The target was an RNA-binding protein.

Target sequence: MTERVLQVAVEQQYFHAMLSGEKTEEYREANQYWTRRLDGREFDKVVITLGYPSKTDMKRRLEMPFTGISRKTIRHPHFGEKDLEVFAINIAPREQWTHDPALTHKKA

Starting nanobody, numbered sequentially along the chain: DVQLVESGGGLVQPGGSLRLSCAASGDTSGIYYMGWYRQAPGKQRELVATILGRTGTRYADSVKGRFTISRDNAKNTVYLQMNSLRPEDTAVYYCNAETYLSDVELERYWGQGTLVTVSS

Predicted starting complex, target first:
């Protein structure tokens, strides 16, 4: 059995916002680097990591079905930038997650 | 393409031991991570142990000191020695291997699983 997995790292505030359900999309700039990796691509799973944890640190990982990537335009006011095109990686609803770090702490 | 075949599961009494094996075949040259997961009924699949290279072993806290992962590089086989088994270790055990296709894409392989039942 084989799965294709998109794995991306995020900072703490975004990781926690996904846990709370406030954040339903994760953005990457639609530059040449991300276009090669994301444009027109399909995956089986998305893994979100808090930074770059070891493989055994299951508290710092979310895993969910891949449910799509869309293109969006956003604005960067802090740098006087023009509108920025991004890939928006969909964050599946928490009830659909295949790994939820809150469940790894239950005592036997 | 990679195929993983687990063996060594069975019924054992509490305090007993089992040794699981996972044989990898196919295009194994790109595999650096192999490991064991387990899934009990109604629970999410959880990591048990991983091995990177020959000596880069890591364990879930629930199995430290009782389980040992090892690798025979000549045979592309990974082992899980399970000692001091408890009823809570009852699960289907899955072998896993991973290959990076890019810095953000993994190809993840799973075996069919082997059942371990720990019961009086």
């Amino acid at each position: 059995m084989t799965e294709r997995v998109l794995q991306v790292a995020v900072e703490q505030q975004y990781f926690h916002a996904m846990l709370s359900g406030e954040k339903t999309e994760e953005y990457r700039e639609a530059n040449q680097y991300w276009t090669r990796r994301l444009d027109g691509r399909e995956f089986d799973k998305v893994v979100i990591t808090l930074g770059y944890p070891s493989k055994t640190d299951m508290k710092r990982r979310l895993e969910m079905p891949f449910t799509g990537i869309s293109r969006k335009t956003i604005r960067h006011p802090h740098f006087g930038e023009k509108d920025l095109e991004v890939f928006a990686i969909n964050i599946a609803p928490r009830e659909q997650w295949t790994h939820d770090p809150a469940l790894t702490h239950k005592k036997a | 393409d990679v195929q993983l075949v687990e063996s060594g599961g069975g019924l054992v009494q509490p305090g007993g031991s089992l040794r699981l094996s996972c044989a990898a075949s196919g295009d194994t040259s790109g595999i650096y991570y192999m490991g064991w997961y387990r899934q009990a009924p109604g629970k999410q699949r959880e990591l048990v142990a991983t091995i990177l290279g020959r000596t880069g072993t890591r364990y879930a806290d629930s199995v430290k000191g009782r389980f040992t992962i090892s690798r025979d590089n000549a045979k592309n086989t990974v082992y899980l020695q399970m000692n001091s088994l408890r009823p809570e270790d009852t699960a289907v055990y899955y072998c896993n291997a991973e290959t990076y296709l890019s810095d953000v894409e993994l190809e993840r392989y799973w075996g069919q699983g082997t059942l371990v039942t720990v019961s009086s």

Every structure and outcome here was computed, and none was checked by a binding experiment.

The first round made the swaps R58G and V104R in the nanobody. Arg58, in CDR2, had rested against the target's Ser54 and Thr56, while Val104, in CDR3, had touched Leu6, Trp34 and Arg37 and formed a backbone hydrogen bond with Gln7. The variant was level with the starting design by the score, so neither swap was kept. Gly58 only grazed Thr56. Arg104 lost Leu6 but held the other contacts and hydrogen-bonded to the target's Tyr33, suggesting room for a longer side chain.

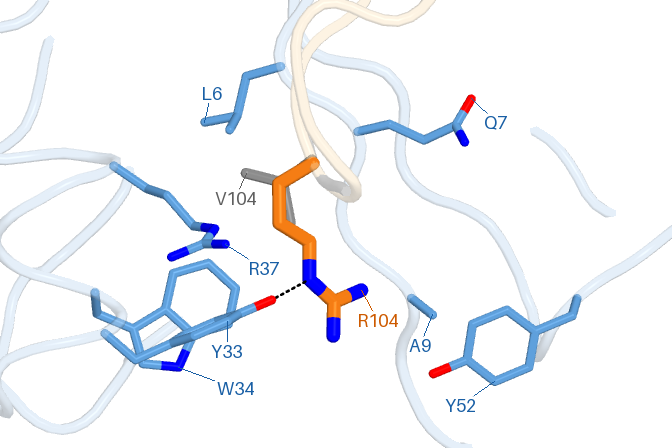
V104R near the target's Gln7, Tyr33, Trp34 and Arg37, with the old side chain gray, the new one orange and target residues blue. Dashes in these pictures mark polar contacts in a single prediction; the text counts only contacts that most of the models share.

Next came D103L, E107S and R108V, all in CDR3. Asp103 had formed a hydrogen bond with the target's Tyr33 and a salt bridge with Arg37. Glu107 had paired with the target's Arg4, and Arg108 with its Glu3 and Glu63. This design was far inferior and could not be placed reliably on the target. Removing three charge partners at once was a plausible cause.

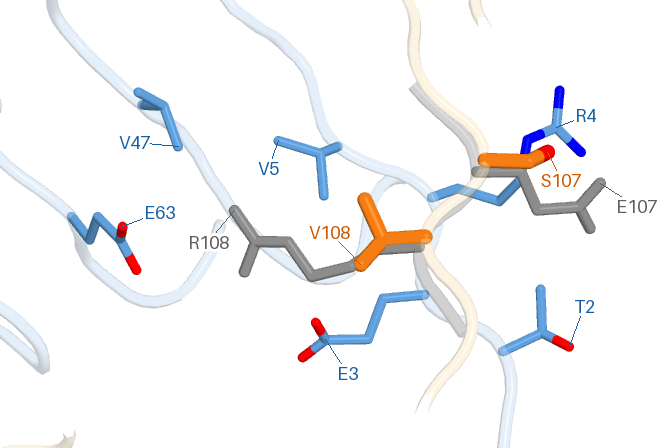
R108V and E107S beside the target's Glu3, Arg4, Val5 and Glu63.

The third round combined Y33K, S102G and Y109V. The nanobody's Tyr33, in CDR1, had leaned on the target's Lys55; in CDR3, Ser102 had brushed Arg37 and Tyr109 had lain against Thr2. By the score the result was far inferior, and its position on the target was uncertain. A lysine facing Lys55 may have been repelled, though the other swaps could have contributed.

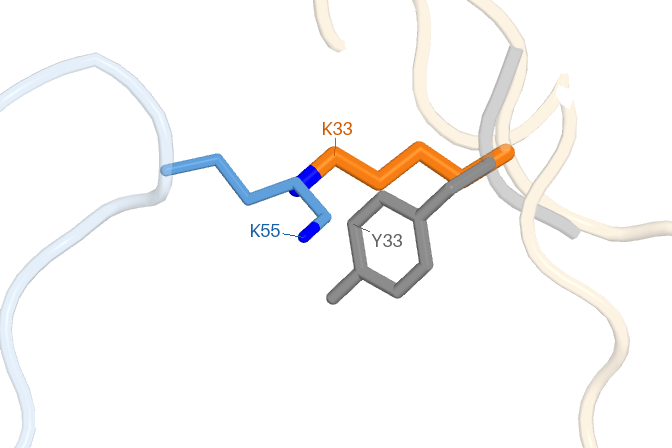
Y33K by the target's Lys55, with the variant overlaid on the earlier design's pose.

Y59G, V104L and Y109F followed. They altered a CDR2 tyrosine that skimmed the target's Thr56, the valine beside Trp34 and Arg37, and the tyrosine against Thr2. The variant scored about even with the current lead and was set aside. Gly59 made no lasting contact, Leu104 kept the valine's partners except Leu6, and Phe109 still met Thr2. The hydroxyl at 109 therefore seemed dispensable.

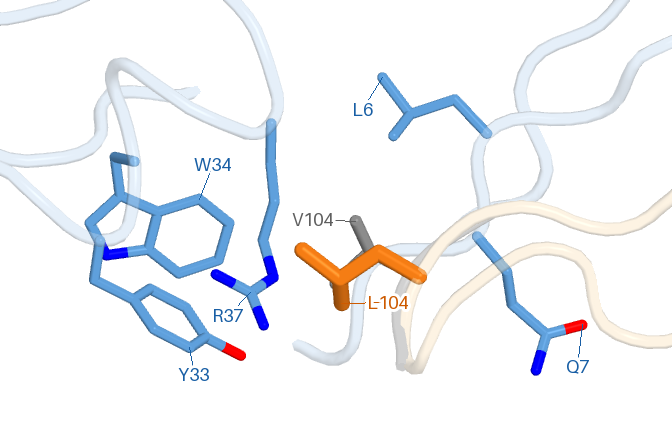
V104L among the target's Leu6, Gln7, Trp34 and Arg37.

Round five introduced Y100F and D103S in CDR3, where Tyr100 had lightly touched the target's Gln7 and Asp103 had bonded to its Tyr33 and Arg37. The pair proved inferior by the score. Phe100 had no stable contact, and Ser103 preserved the hydrogen bond but not the salt bridge. The missing negative charge was the likelier cause, since the contact at 100 had been marginal.

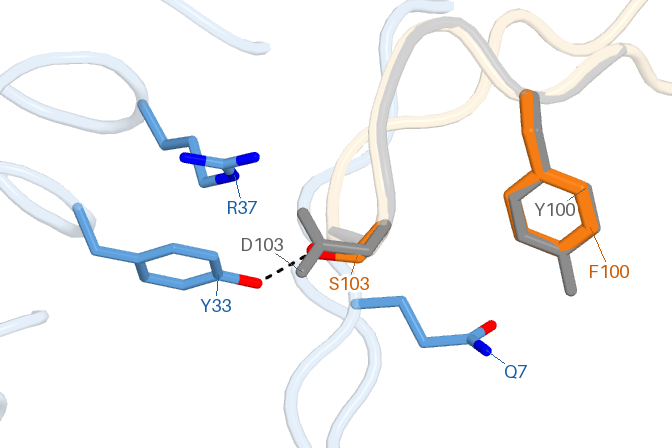
D103S and Y100F with the target's Gln7, Tyr33 and Arg37.

The sixth round brought L106F, R108A and Y109F. Leu106 had lain across the target's Val5 and Gln7, Arg108 had touched Val5 and bridged to Glu3 and Glu63, and Tyr109 had met Thr2. The score rated this variant inferior. Both phenylalanines reproduced the old contacts, but Ala108 retained only a backbone hydrogen bond to Glu3, which pointed to the lost arginine. The nanobody's Arg45 also came near the target's similarly charged Lys45.

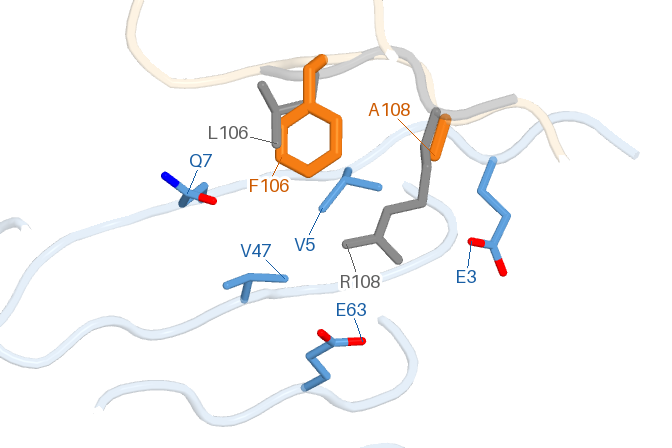
R108A and L106F alongside the target's Glu3, Val5, Gln7 and Glu63.

E98I and V104T were then tried together in CDR3. Glu98 had formed a salt bridge with the target's Lys55, and Val104 had nestled against Leu6, Trp34 and Arg37. The outcome was far inferior by the score, with no dependable model of the complex. Isoleucine could not balance the lysine's charge, and threonine brought a hydroxyl to a partly nonpolar patch; either might have been responsible.

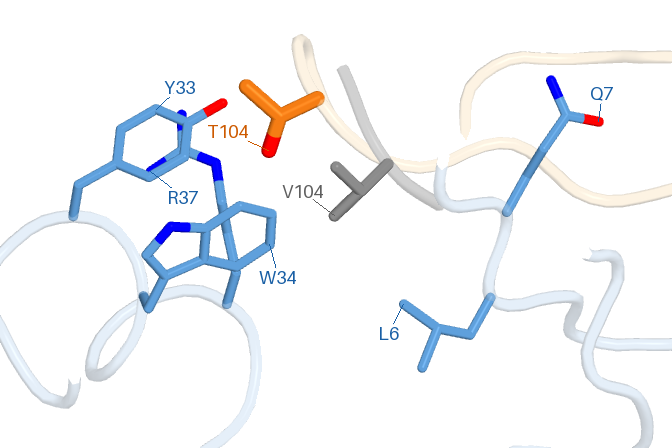
V104T near the target's Leu6, Trp34 and Arg37, superimposed on the earlier design's pose.

Round eight paired D103G with E105R. Asp103 had bridged to the target's Arg37, while Glu105, also in CDR3, had bridged to Arg4 and Arg41 and touched Phe43. This variant was far inferior, and the prediction settled on no trustworthy arrangement. Deleting one negative charge and reversing another probably left the loop poorly matched to three target arginines.

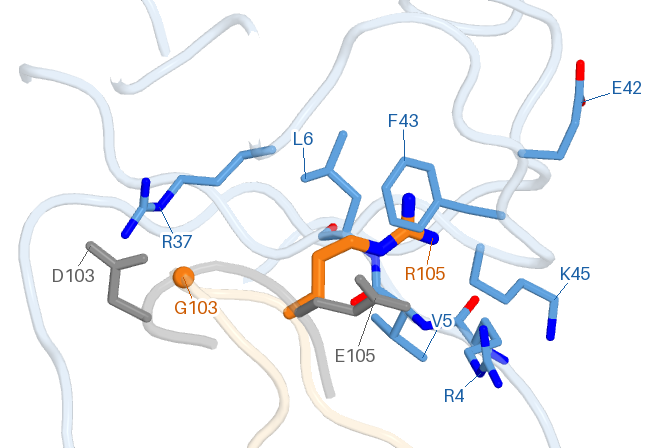
E105R and D103G set on the earlier design's pose, by the target's Arg4, Arg37 and Phe43.

In round nine, Y33R and R108S replaced the tyrosine against the target's Lys55 and the arginine paired with its Glu3 and Glu63. The score placed the design far below the current lead, and its docking was unreliable. As in round three, a positive charge had been put by Lys55, but the simultaneous loss of Arg108's salt bridges offered an equally reasonable explanation.

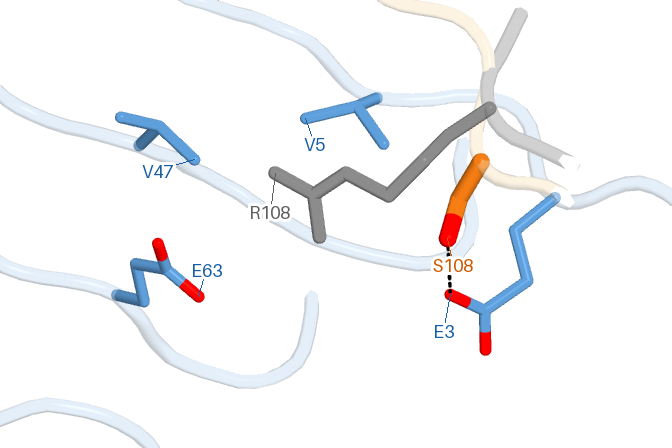
R108S with the target's Glu3, Val5, Val47 and Glu63.

Y33Q and Y59N came next, changing the tyrosines that leaned on the target's Lys55 and skimmed its Thr56. The variant was comparable by the score, leaving the starting design as the current lead. Gln33 still touched Lys55, Asn59 made no regular contact, and the nanobody's Arg108 no longer sat close to the target's Lys45. Position 33 apparently did not require an aromatic ring.

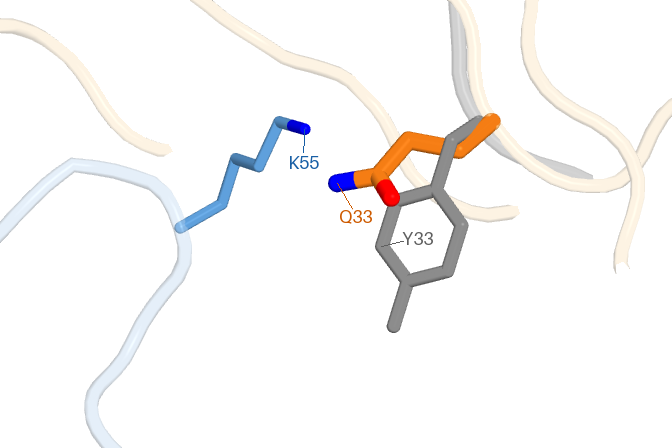
Y33Q next to the target's Lys55.

Round eleven tested Y33H and R58E, at the tyrosine beside the target's Lys55 and the arginine against its Ser54 and Thr56. This design was superior by the score and became the current lead, carrying both swaps forward. His33 stayed against Lys55, Glu58 hydrogen-bonded to that lysine's backbone, and the framework's Leu47 now touched it too. An acid may have suited the lysine's surroundings better than arginine had, although neither swap was tested alone.

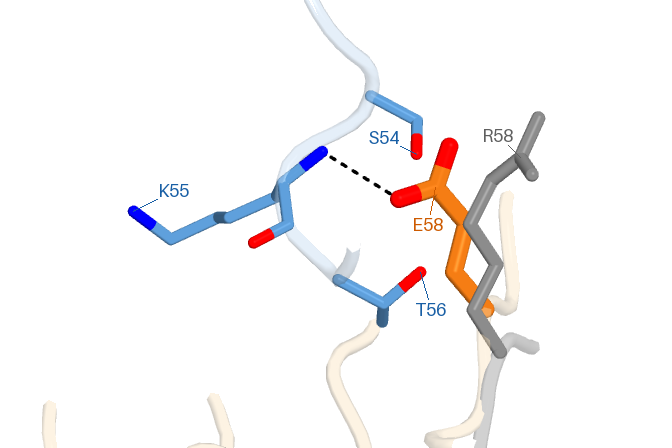
R58E beside the target's Ser54, Lys55 and Thr56.

D103T and E105Y then replaced the two CDR3 acids that paired with the target's Arg37, Arg4 and Arg41. The result was inferior to the new lead. Thr103 kept the hydrogen bond to the target's Tyr33 and Tyr105 lay against Arg4 and Phe43, but their predecessors' salt bridges were gone, as was the touch of the nanobody's Leu101 on Arg4. Neutral contacts seemed a poor substitute for charge here.

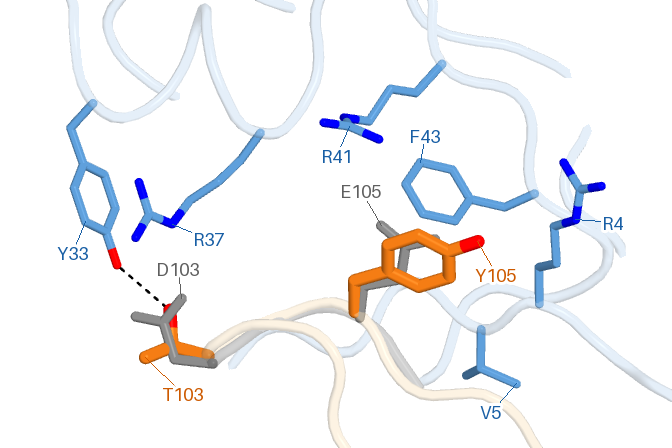
E105Y and D103T among the target's Arg4, Tyr33, Arg37, Arg41 and Phe43.

The thirteenth round made G53S and L106Y. Gly53, in CDR2, had no consistent target contact, whereas Leu106 had covered the target's Val5 and Gln7 and bonded to Val5's backbone. The score found the variant superior, and both swaps passed into the current lead. Ser53 stayed clear of the target, Tyr106 kept the same partners, and Leu101 lost Arg4. The broader ring may have covered the target's strand better, but the contacts did not explain the gain.

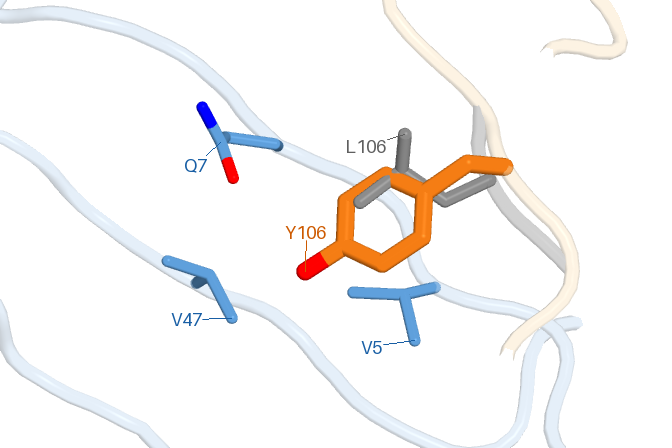
L106Y by the target's Val5, Gln7 and Val47.

H33D, V104G and Y106I followed. His33 had touched the target's Lys55, Val104 its Leu6, Trp34 and Arg37, and Tyr106 its Val5 and Gln7. By the score, the combination was inferior. Asp33 gained a salt bridge to Lys55, but Gly104 kept only its backbone bond, and Ile106 no longer rested on Val5. The lost packing probably outweighed the new charge pair.

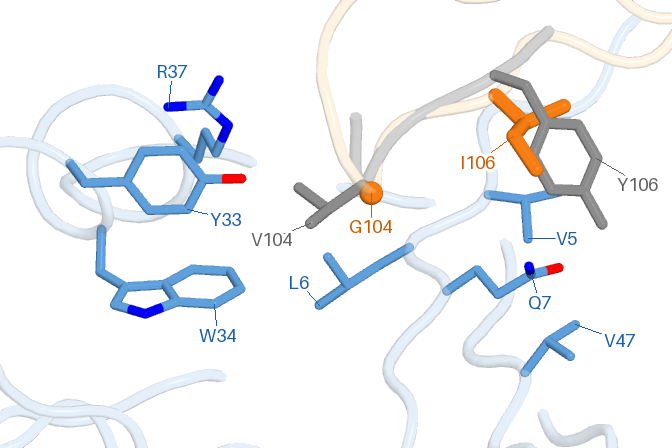
Y106I and V104G with the target's Val5, Leu6, Gln7, Trp34 and Arg37.

Round fifteen applied E58W and Y106L, to the glutamate bonded to the target's Lys55 backbone and the tyrosine over its Val5 and Gln7. The design emerged inferior by the score. Trp58 lay on Thr56 without the hydrogen bond, Leu106 lost Gln7, and the nanobody's Leu47 and Thr50 both lost Lys55. Each swap removed a feature of an earlier gain, so both may have contributed.

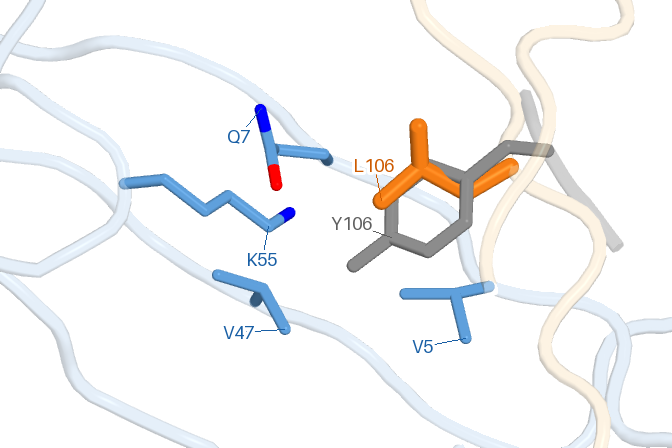
Y106L near the target's Val5, Gln7 and Val47.

Y32D, L52G and E107L made up round sixteen. Tyr32 in CDR1 and Leu52 in CDR2 had no persistent target contacts, and Glu107, once bridged to the target's Arg4, by now only brushed Thr2, Glu3 and Arg4. The variant was superior by the score, and all three swaps entered the current lead. Asp32 and Gly52 remained off the interface, while Leu107 and Glu105 both settled against Arg4. Leucine plausibly suited the arginine's hydrocarbon stem, though indirect effects of the other swaps could not be excluded.

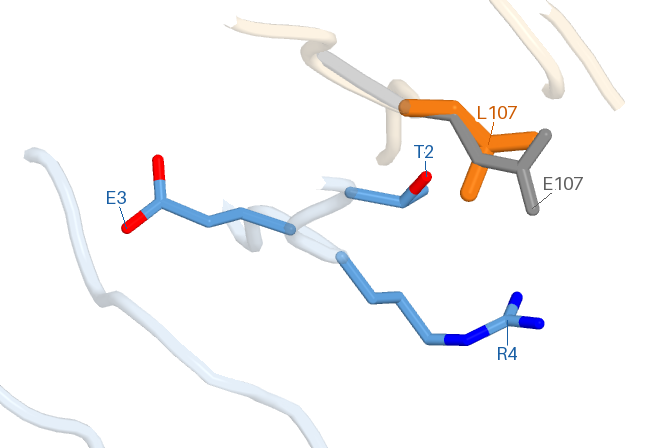
E107L beside the target's Thr2, Glu3 and Arg4.

Round seventeen combined Y106G and R108L. Both original side chains had touched the target's Val5, with Tyr106 also reaching Gln7 and Arg108 bridging to Glu3 and Glu63. The score judged this design far inferior. Both backbone hydrogen bonds survived, and Leu108 still met Val5, but the ring's contacts and the salt bridges vanished. Backbone pairing alone appeared insufficient.

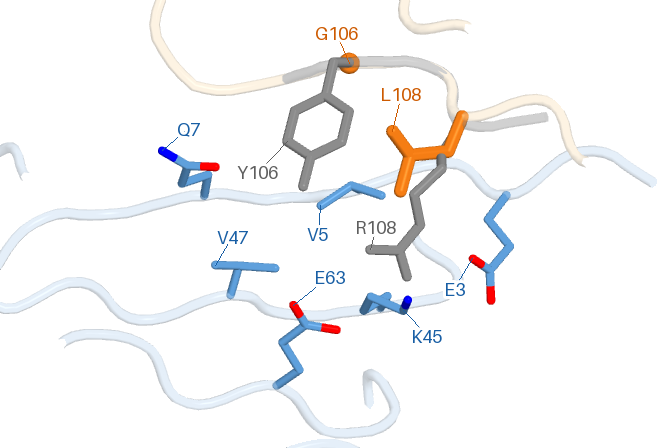
R108L and Y106G with the target's Glu3, Val5, Gln7 and Glu63.

In round eighteen, E105G and Y109D changed the glutamate held by the target's Arg4, Arg41 and Phe43 and the tyrosine against its Thr2. The variant was inferior by the score and was dropped. Asp109 touched and hydrogen-bonded to Thr2, and Tyr106 gained a hydrogen bond to Gln7, but Gly105 merely grazed Val5. The new bonds probably could not offset two lost salt bridges.

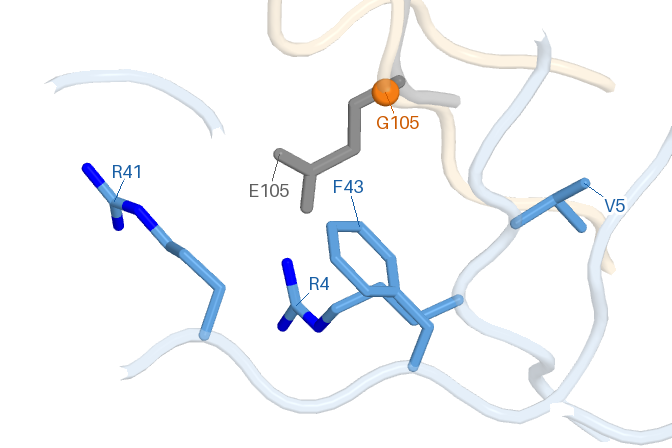
E105G among the target's Arg4, Val5, Arg41 and Phe43.

The best design overall came from round sixteen and carried Y32D, Y33H, L52G, G53S, R58E, L106Y and E107L. It was far superior to the start by the score, with a confidently predicted interface.

Final sequence: DVQLVESGGGLVQPGGSLRLSCAASGDTSGIDHMGWYRQAPGKQRELVATIGSRTGTEYADSVKGRFTISRDNAKNTVYLQMNSLRPEDTAVYYCNAETYLSDVEYLRYWGQGTLVTVSS

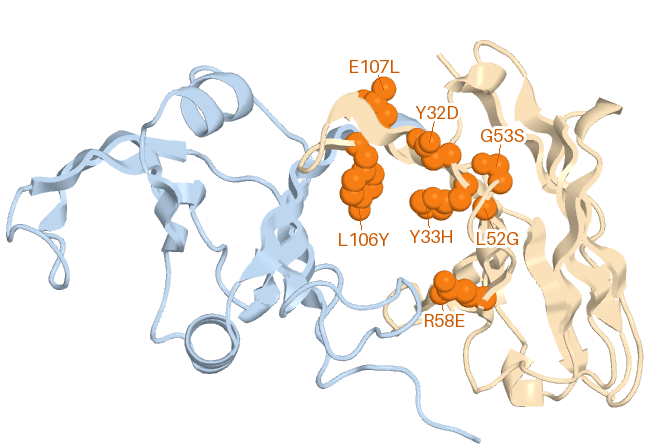
The final complex, with the target pale blue, the nanobody pale orange and side chains that differ from the start as orange spheres.

The predictions favored a binder that ran along the target's first strand, with nanobody residues 104, 106, 108 and 110 making backbone hydrogen bonds to Gln7, Val5, Glu3 and Met1. They also favored matched charges: Asp103 for the target's Arg37, Glu105 for Arg4 and Arg41, Arg108 for Glu3 and Glu63, and Glu98 for Lys55. Every variant that replaced one of these four charged residues was inferior, though always alongside other swaps.

For packing, the models preferred tyrosine at 106 and leucine at 107, and accepted valine, leucine or arginine at 104 and an aromatic ring at 109. Near the target's Lys55 and Thr56, they favored histidine at 33 together with glutamate at 58, although Glu58 ended up resting on Thr56 without its earlier hydrogen bond. The framework's Gln44 added hydrogen bonds to the target's His99 and Asp100 but was never varied. The predictions argued against positive charge at 33 or 105, glycine at any position from 103 to 106, and giving up the four charged anchors for neutral contacts.